Interviewer: The binder covers a patch of strands, loops and helix edges, where exposed hydrophobic side chains lie among basic ones. The target is the protein component of ribonuclease P from a Chlamydiota bacterium, and the binder is a nanobody, numbered sequentially rather than by an antibody scheme.

Target: MSRLKTNGEYRHLRSHSQSHFGQWIIIDYARFSNEESRYGITVTKKFGKAHERNRFKRIVREAFRLAPLPEGIWMNIRPLKKPQSTLDIKSDLDGFHTQQRAKTSC

Starting binder: QVQLQESGGGLVQAGGSLRLSCAASGNIDSSYAMGWYRQAPGKEREFVAGIYRGRTDYADSVKGRFTISRDNAKNTVYLQMNSLKPEDTAVYYCAAWDLDEYTDYWGQGTQVTVSS

In silico complex, binder last:
């Protein structure tokens, strides 16, 4: 799974996105069949100091290692509130994964 | 600052409908995500429906029966609940998130009771 890197990639995601609400994060996502899954993390300076923002990004990256998603999904992860651990984010990703499997199976 | 006030709860028979409203004080435009959560007795609060910049999301248990909508001119979010079931009985809470300030706001809740 790769990262979203450019303004063009974020705009491409936004043009096709839907939103998924977790307990700790909101996921803006779109399906691009036959493409590698990609994710971005958007956290502003108002979330906290640099080390707090970096901790959030680390927690999200670790959660993706524990709960990888199927290919062909581009995502942007935004915090709804400050998670306490990687498990909070993993729980939200598990719910998202379950929802995406149901839609793909149809 | 945002204050949220729910209304529209009550008692209804299974198969019936209710429309919940959540009026917000202050400006809640494109920077806010808004949604509905519910909590049945002895259970954890669970997500029901959310709306962010015109995009919607629903819990699987309510998909096809509930519809969230938002009237930015009235600073109000609605939850249209159709084909109600006894398992929908809960206190329904309106929530708003300022995604720029990472601040959440919650209403006091409105009771929905669905009798069989």
């Amino acid at each position: 799974m790769s990262r979203l890197k450019t303004n063009g990639e974020y705009r491409h995601l936004r043009s096709h996105s839907q939103s998924h609400f977790g307990q700790w994060i909101i996921i803006d996502y779109a399906r691009f069949s036959n493409e590698e899954s990609r994710y971005g993390i958007t956290v502003t300076k108002k979330f906290g100091k640099a080390h707090e923002r970096n901790r959030f990004k680390r927690i999200v990256r670790e959660a993706f290692r524990l709960a990888p998603l199927p290919e062909g999904i581009w995502m942007n992860i935004r915090p709804l509130k400050k998670p306490q651990s990687t498990l909070d984010i993993k729980s939200d990703l598990d719910g998202f994964h379950t929802q995406q499997r149901a839609k793909t199976s149809c | 600052q945002v204050q949220l006030q729910e209304s529209g709860g009550g008692l209804v028979q299974a198969g019936g409908s209710l429309r919940l409203s959540c009026a917000a004080s202050g400006n809640i435009d494109s920077s806010y995500a808004m949604g509905w959560y519910r909590q049945a007795p002895g259970k954890e609060r669970e997500f029901v429906a959310g709306i962010y910049r015109g995009r919607t999301d629903y819990a699987d248990s309510v998909k096809g029966r509930f519809t969230i909508s938002r009237d930015n001119a009235k600073n109000t979010v609605y939850l249209q609940m159709n084909s109600l079931k006894p398992e929908d009985t809960a206190v329904y809470y309106c929530a708003a998130w300022d995604l720029d300030e990472y601040t959440d706001y919650w209403g006091q809740g409105t009771q929905v009771t669905v009798s069989s």

How do they meet?

Designer: Every structure and outcome here comes from computational prediction, not measurement. The binder's CDR2 loop lies along the target from Ser17 to Phe21 and also reaches Ile26, Asp28 and Arg78. Its CDR3 loop covers the target's Thr44, Lys46, Phe47, Pro79 and Leu80.

Interviewer: The first candidate changes the binder's aspartate 100 to glutamate. Asp100 only grazes the target's Thr44, Lys46 and Arg78. True or false: predicted binding weakens.

Designer: False; it is predicted to bind about as well. Glu100 skims the same residues with the same charge, so the extra length seems to add nothing. The starting design remains the current lead.

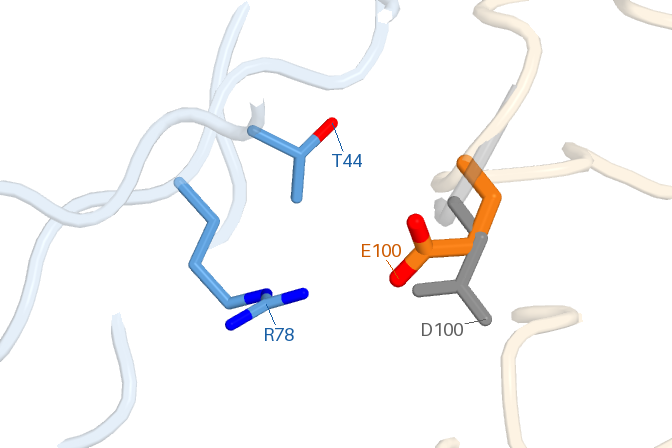
Aspartate 100 to glutamate near Thr44 and Arg78, with the old side chain gray, the new one orange and target residues blue. In every panel, a dashed line is a polar contact in that particular model; the description keeps to bonds found in a majority of the models.

Interviewer: The binder's Arg55 hydrogen-bonds to the target's Ser17, rests against Gln18 and forms a salt bridge with Asp28. Does arginine 55 to tyrosine give better affinity?

Designer: No, predicted affinity is far poorer, and the candidate has no reliable placement on the target. Tyrosine cannot supply a positive partner for Asp28, which plausibly explains the loss.

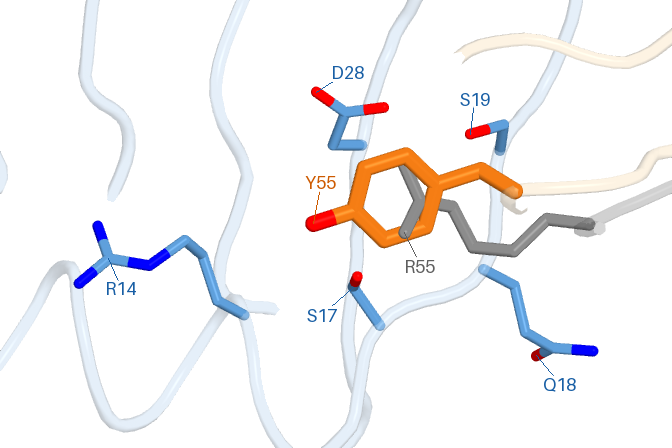
Arginine 55 to tyrosine, with the target's Ser17, Gln18 and Asp28.

Interviewer: In CDR3, Tyr102 hydrogen-bonds to the backbone of the target's Thr44 and leans on Lys46, Phe47 and Pro79. Does tyrosine 102 to valine leave affinity intact?

Designer: Predicted affinity actually increases, by a lot. Val102 sits against the target's Phe47, Pro79, Lys81 and Lys82, while the binder's Asp100 gains a backbone-to-backbone hydrogen bond with that phenylalanine. The smaller hydrophobic side chain probably lets the loop settle more snugly. This becomes the current lead.

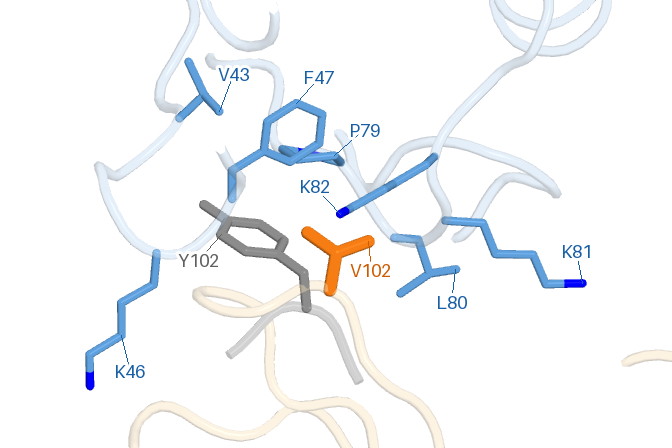
Tyrosine 102 to valine, with the target's Phe47, Pro79, Lys81 and Lys82.

Interviewer: The binder's Asp100 now has backbone hydrogen bonds with the target's Thr44 and Phe47, and lies against Lys46. True or false: with aspartate 100 to threonine, it binds less well than the current lead.

Designer: True, far less well in the prediction. Thr100 keeps all those contacts, so they don't explain the drop. Negative charge beside Lys46 may matter, which would fit the earlier tolerance of glutamate.

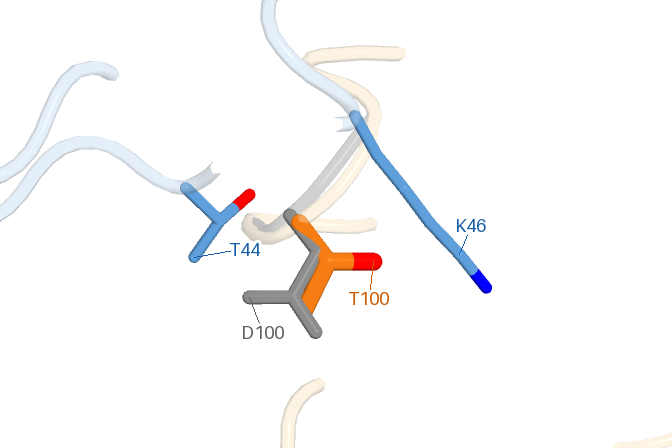
Aspartate 100 to threonine, with the target's Thr44 and Lys46.

Interviewer: The binder's Leu99 nestles against the target's Ile26 and Leu80. Does leucine 99 to phenylalanine improve affinity?

Designer: No, computed affinity is much poorer, and no convincing complex emerges. Both side chains are hydrophobic, so I suspect shape: a rigid ring may not fit where the branched leucine does.

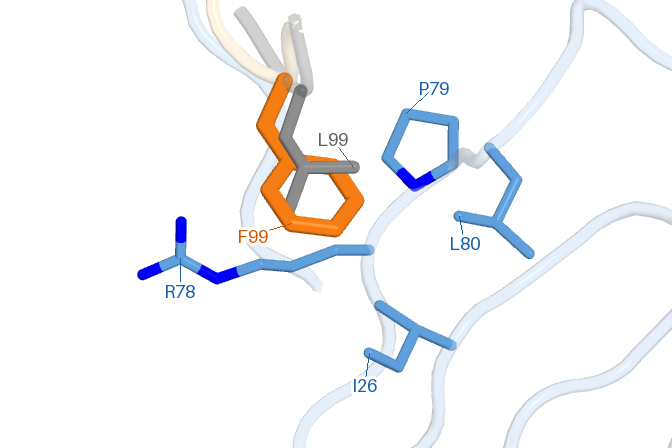
Leucine 99 to phenylalanine, with the target's Ile26 and Leu80.

Interviewer: In CDR2, Asp57 touches the target's His20 and Phe21 and hydrogen-bonds to the Phe21 backbone. Does affinity survive aspartate 57 to tyrosine?

Designer: No, predicted affinity drops steeply, leaving the binder's position uncertain. A short carboxylate is well suited to accepting a hydrogen bond from a strand's backbone, and tyrosine probably cannot reproduce that geometry.

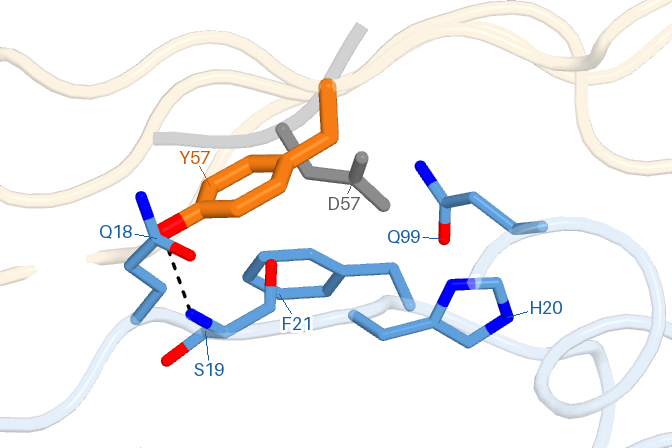
Aspartate 57 to tyrosine, with the target's His20 and Phe21.

Interviewer: Take the same Asp57, with the same backbone bond. True or false: aspartate 57 to serine weakens binding.

Designer: True, predicted binding is far weaker. Ser57 still touches the target's Phe21 but loses the hydrogen bond and the His20 contact. The binder's Arg55 also trades a bond to the target's Ser19 for one to the Ser17 backbone. Being small and polar is apparently not enough here.

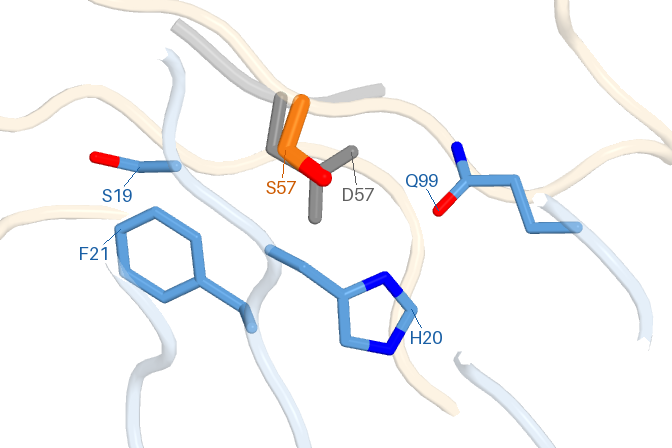
Aspartate 57 to serine, with the target's Ser19, His20 and Phe21.

Interviewer: Back to the binder's Asp100, set against the target's Thr44, Lys46 and Phe47. Does aspartate 100 to tryptophan give better affinity?

Designer: No, modelled affinity is far poorer, with no trustworthy arrangement of the two proteins. As with threonine, the negative charge is gone, and the large ring may also crowd the loop's backbone bonds.

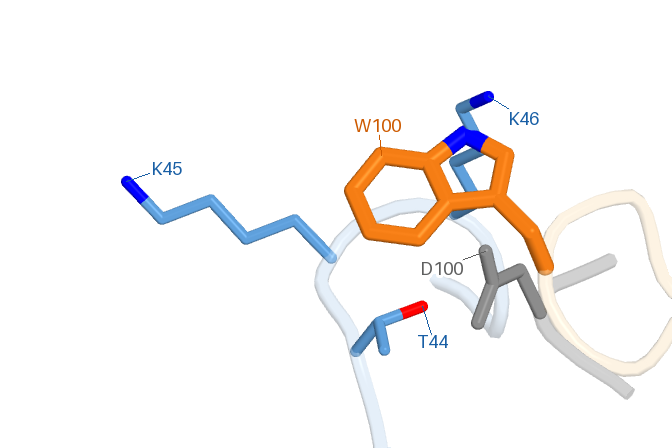
Aspartate 100 to tryptophan, laid onto the earlier design's pose, with the target's Thr44, Lys45 and Lys46.

Interviewer: Its neighbor Glu101 lies against the target's Lys46. Does glutamate 101 to tyrosine preserve affinity?

Designer: Predicted affinity actually rises, and this candidate becomes the current lead. Tyr101 also lies against Lys46, so the contacts offer little explanation. An aromatic face can cover a lysine's hydrocarbon stem, which may help in this setting.

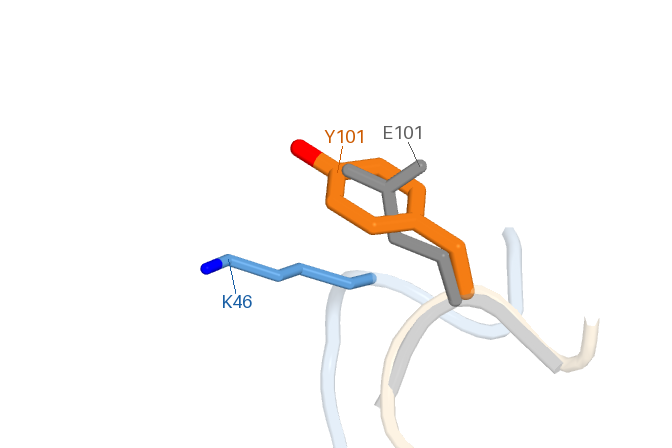
Glutamate 101 to tyrosine, with the target's Lys46.

Interviewer: The binder's Asp57 now touches the target's Ser19 as well as His20 and Phe21, and keeps its backbone bond. True or false: with aspartate 57 to lysine, binding falls below the current lead.

Designer: True, far below by prediction, and the binder finds no dependable position. Lysine cannot accept that hydrogen bond, and it brings positive charge to an already basic target. Like tyrosine and serine, it seems to lack what the carboxylate provides.

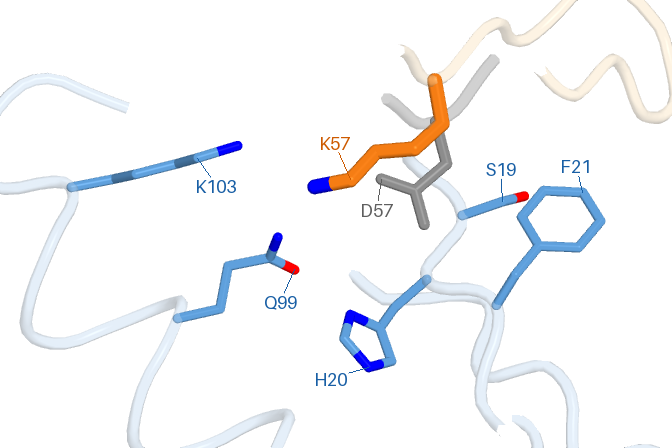
Aspartate 57 to lysine, with the target's Ser19, His20, Phe21 and Lys103.

Interviewer: Next come isoleucine 51 to valine and leucine 99 to tyrosine together. The binder's Ile51 just brushes the target's Phe21, while Leu99 meets Ile26 and Leu80. Is affinity better?

Designer: No, it is predicted to be much poorer, without a credible binding geometry. The result resembles that of phenylalanine at 99, so the ring is a reasonable suspect, but the two replacements cannot be separated.

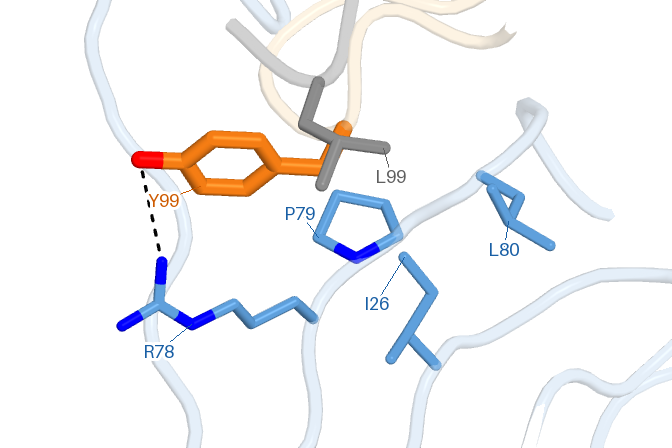
Leucine 99 to tyrosine, with the target's Ile26 and Leu80.

Interviewer: The binder's Val102 sits against the target's Phe47, Pro79, Lys81 and Lys82. Does valine 102 to leucine leave affinity intact?

Designer: No, computed affinity falls sharply. Leu102 keeps those neighbors and adds Leu80, but the binder's Trp97 loses touch with the target's Phe21. Taken with the original tyrosine, this suggests that anything bulkier than valine displaces the loop, even while reaching more residues.

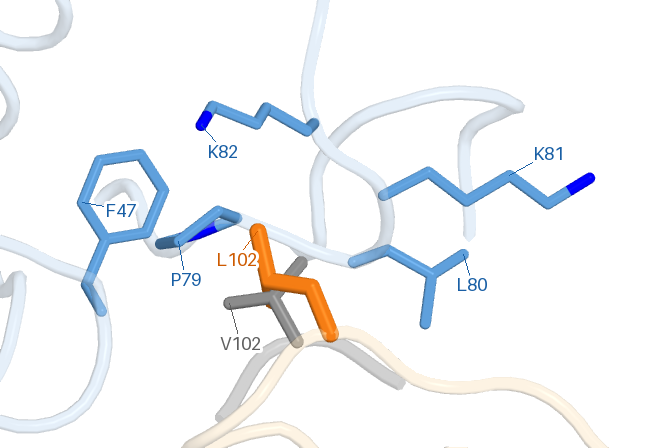
Valine 102 to leucine, with the target's Phe47, Pro79, Leu80, Lys81 and Lys82.

Interviewer: Now isoleucine 51 to lysine with aspartate 57 to tyrosine. The binder's Ile51 is at the fringe of the target's Phe21, and Asp57 bonds to that residue's backbone. True or false: the pair weakens binding.

Designer: True, predicted binding is far weaker, and the complex is poorly defined. Tyrosine at 57 gave a large loss by itself in an earlier design, so this says little about Lys51.

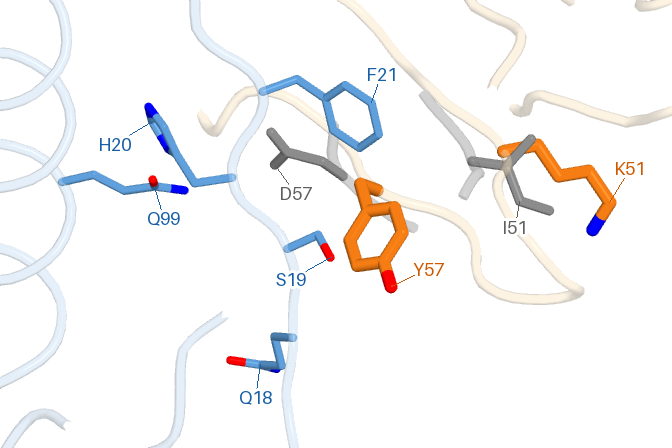
Aspartate 57 to tyrosine and isoleucine 51 to lysine, with the target's Ser19, His20 and Phe21.

Interviewer: The binder's Asp104 hardly reaches the target's Lys81. Does aspartate 104 to glutamate give better affinity?

Designer: No, predicted affinity is about equal. The longer Glu104 does lie against Lys81, but that contact alone appears to be worth little. The current lead keeps Asp104.

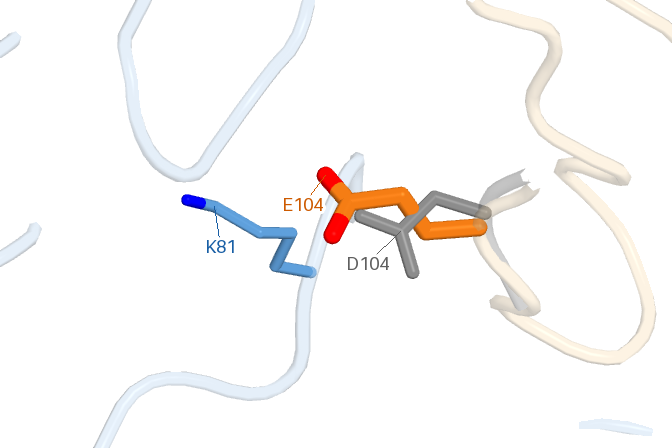
Aspartate 104 to glutamate, with the target's Lys81.

Interviewer: Another candidate combines tryptophan 97 to phenylalanine with aspartate 104 to glutamate. The binder's Trp97 touches the target's Phe21 and Leu80, and Asp104 grazes Lys81. Does affinity hold?

Designer: It actually increases in the prediction, and both replacements enter the current lead. Phe97 touches only Leu80, while Glu104 now forms a salt bridge with Lys81. Since Glu104 alone made little difference, the smaller ring seems to matter, perhaps by letting that bridge form. Without a candidate carrying Phe97 alone, I can't say whether it needs the glutamate.

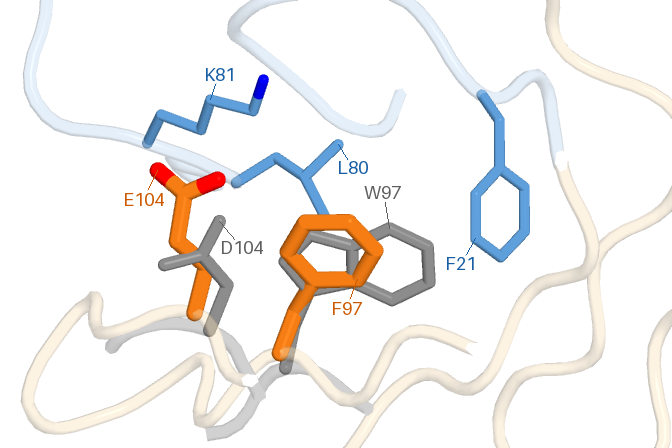
Tryptophan 97 to phenylalanine and aspartate 104 to glutamate, with the target's Phe21, Leu80 and Lys81.

Interviewer: The binder's Tyr101 still rests on the target's Lys46. True or false: changing tyrosine 101 to glutamate, its original residue, weakens binding.

Designer: False; it is predicted to bind about as well. Glu101 also rests on Lys46, although the binder's Asp57 loses contact with the target's Ser19. Tyrosine's earlier advantage may therefore depend on the rest of the loop. The current lead keeps Tyr101.

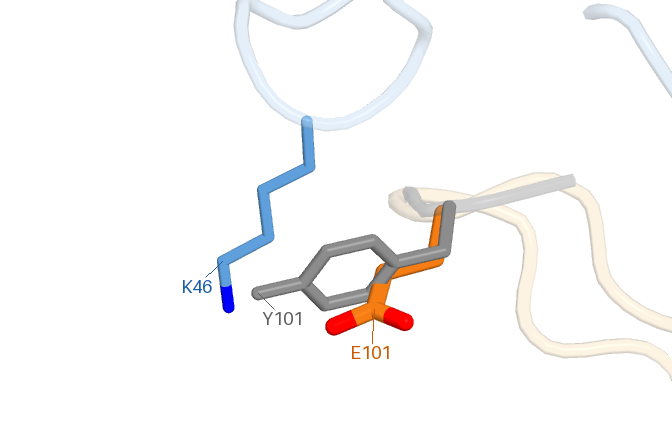
Tyrosine 101 to glutamate, with the target's Lys46.

Interviewer: Which design comes out best overall?

Designer: The one carrying tyrosine 102 to valine, glutamate 101 to tyrosine, tryptophan 97 to phenylalanine and aspartate 104 to glutamate, all in CDR3. It is predicted to bind far better than the start, with a confidently modelled interface.

Final binder: QVQLQESGGGLVQAGGSLRLSCAASGNIDSSYAMGWYRQAPGKEREFVAGIYRGRTDYADSVKGRFTISRDNAKNTVYLQMNSLKPEDTAVYYCAAFDLDYVTEYWGQGTQVTVSS

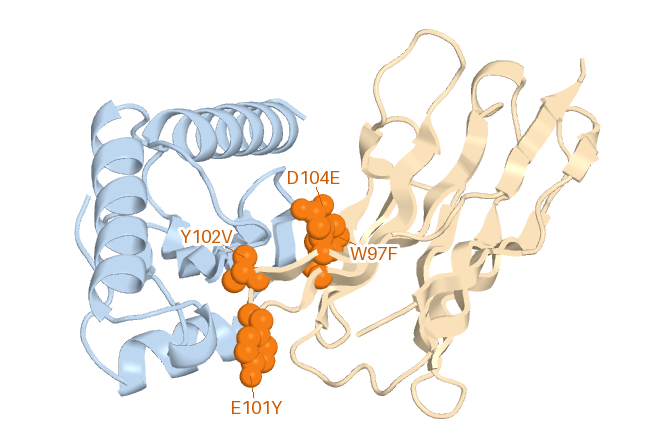
The final complex, with the target pale blue, the binder pale orange and side chains that differ from the start as orange spheres.

Interviewer: So what does this target want from a binder?

Designer: In CDR2, the predictions favor Arg55 paired with the target's Asp28, and Asp57 bonded to the backbone of the target's Phe21. The binder's Ala33, Phe47 and Tyr52 also meet Phe21, though none is varied here.

In CDR3, they favor compact hydrophobic side chains: Leu99 against the target's Leu80, and Val102 against its Phe47 and Pro79. Binder position 100 appears to need an acid near the target's Lys46, while 101 accepts tyrosine or glutamate. Phe97 and Glu104 are favored as a pair, meeting the target's Leu80 and Lys81 respectively.

The predictions argue against giving up the charges at binder positions 55, 57 and 100, placing an aromatic ring at 99, or putting anything larger than valine at 102.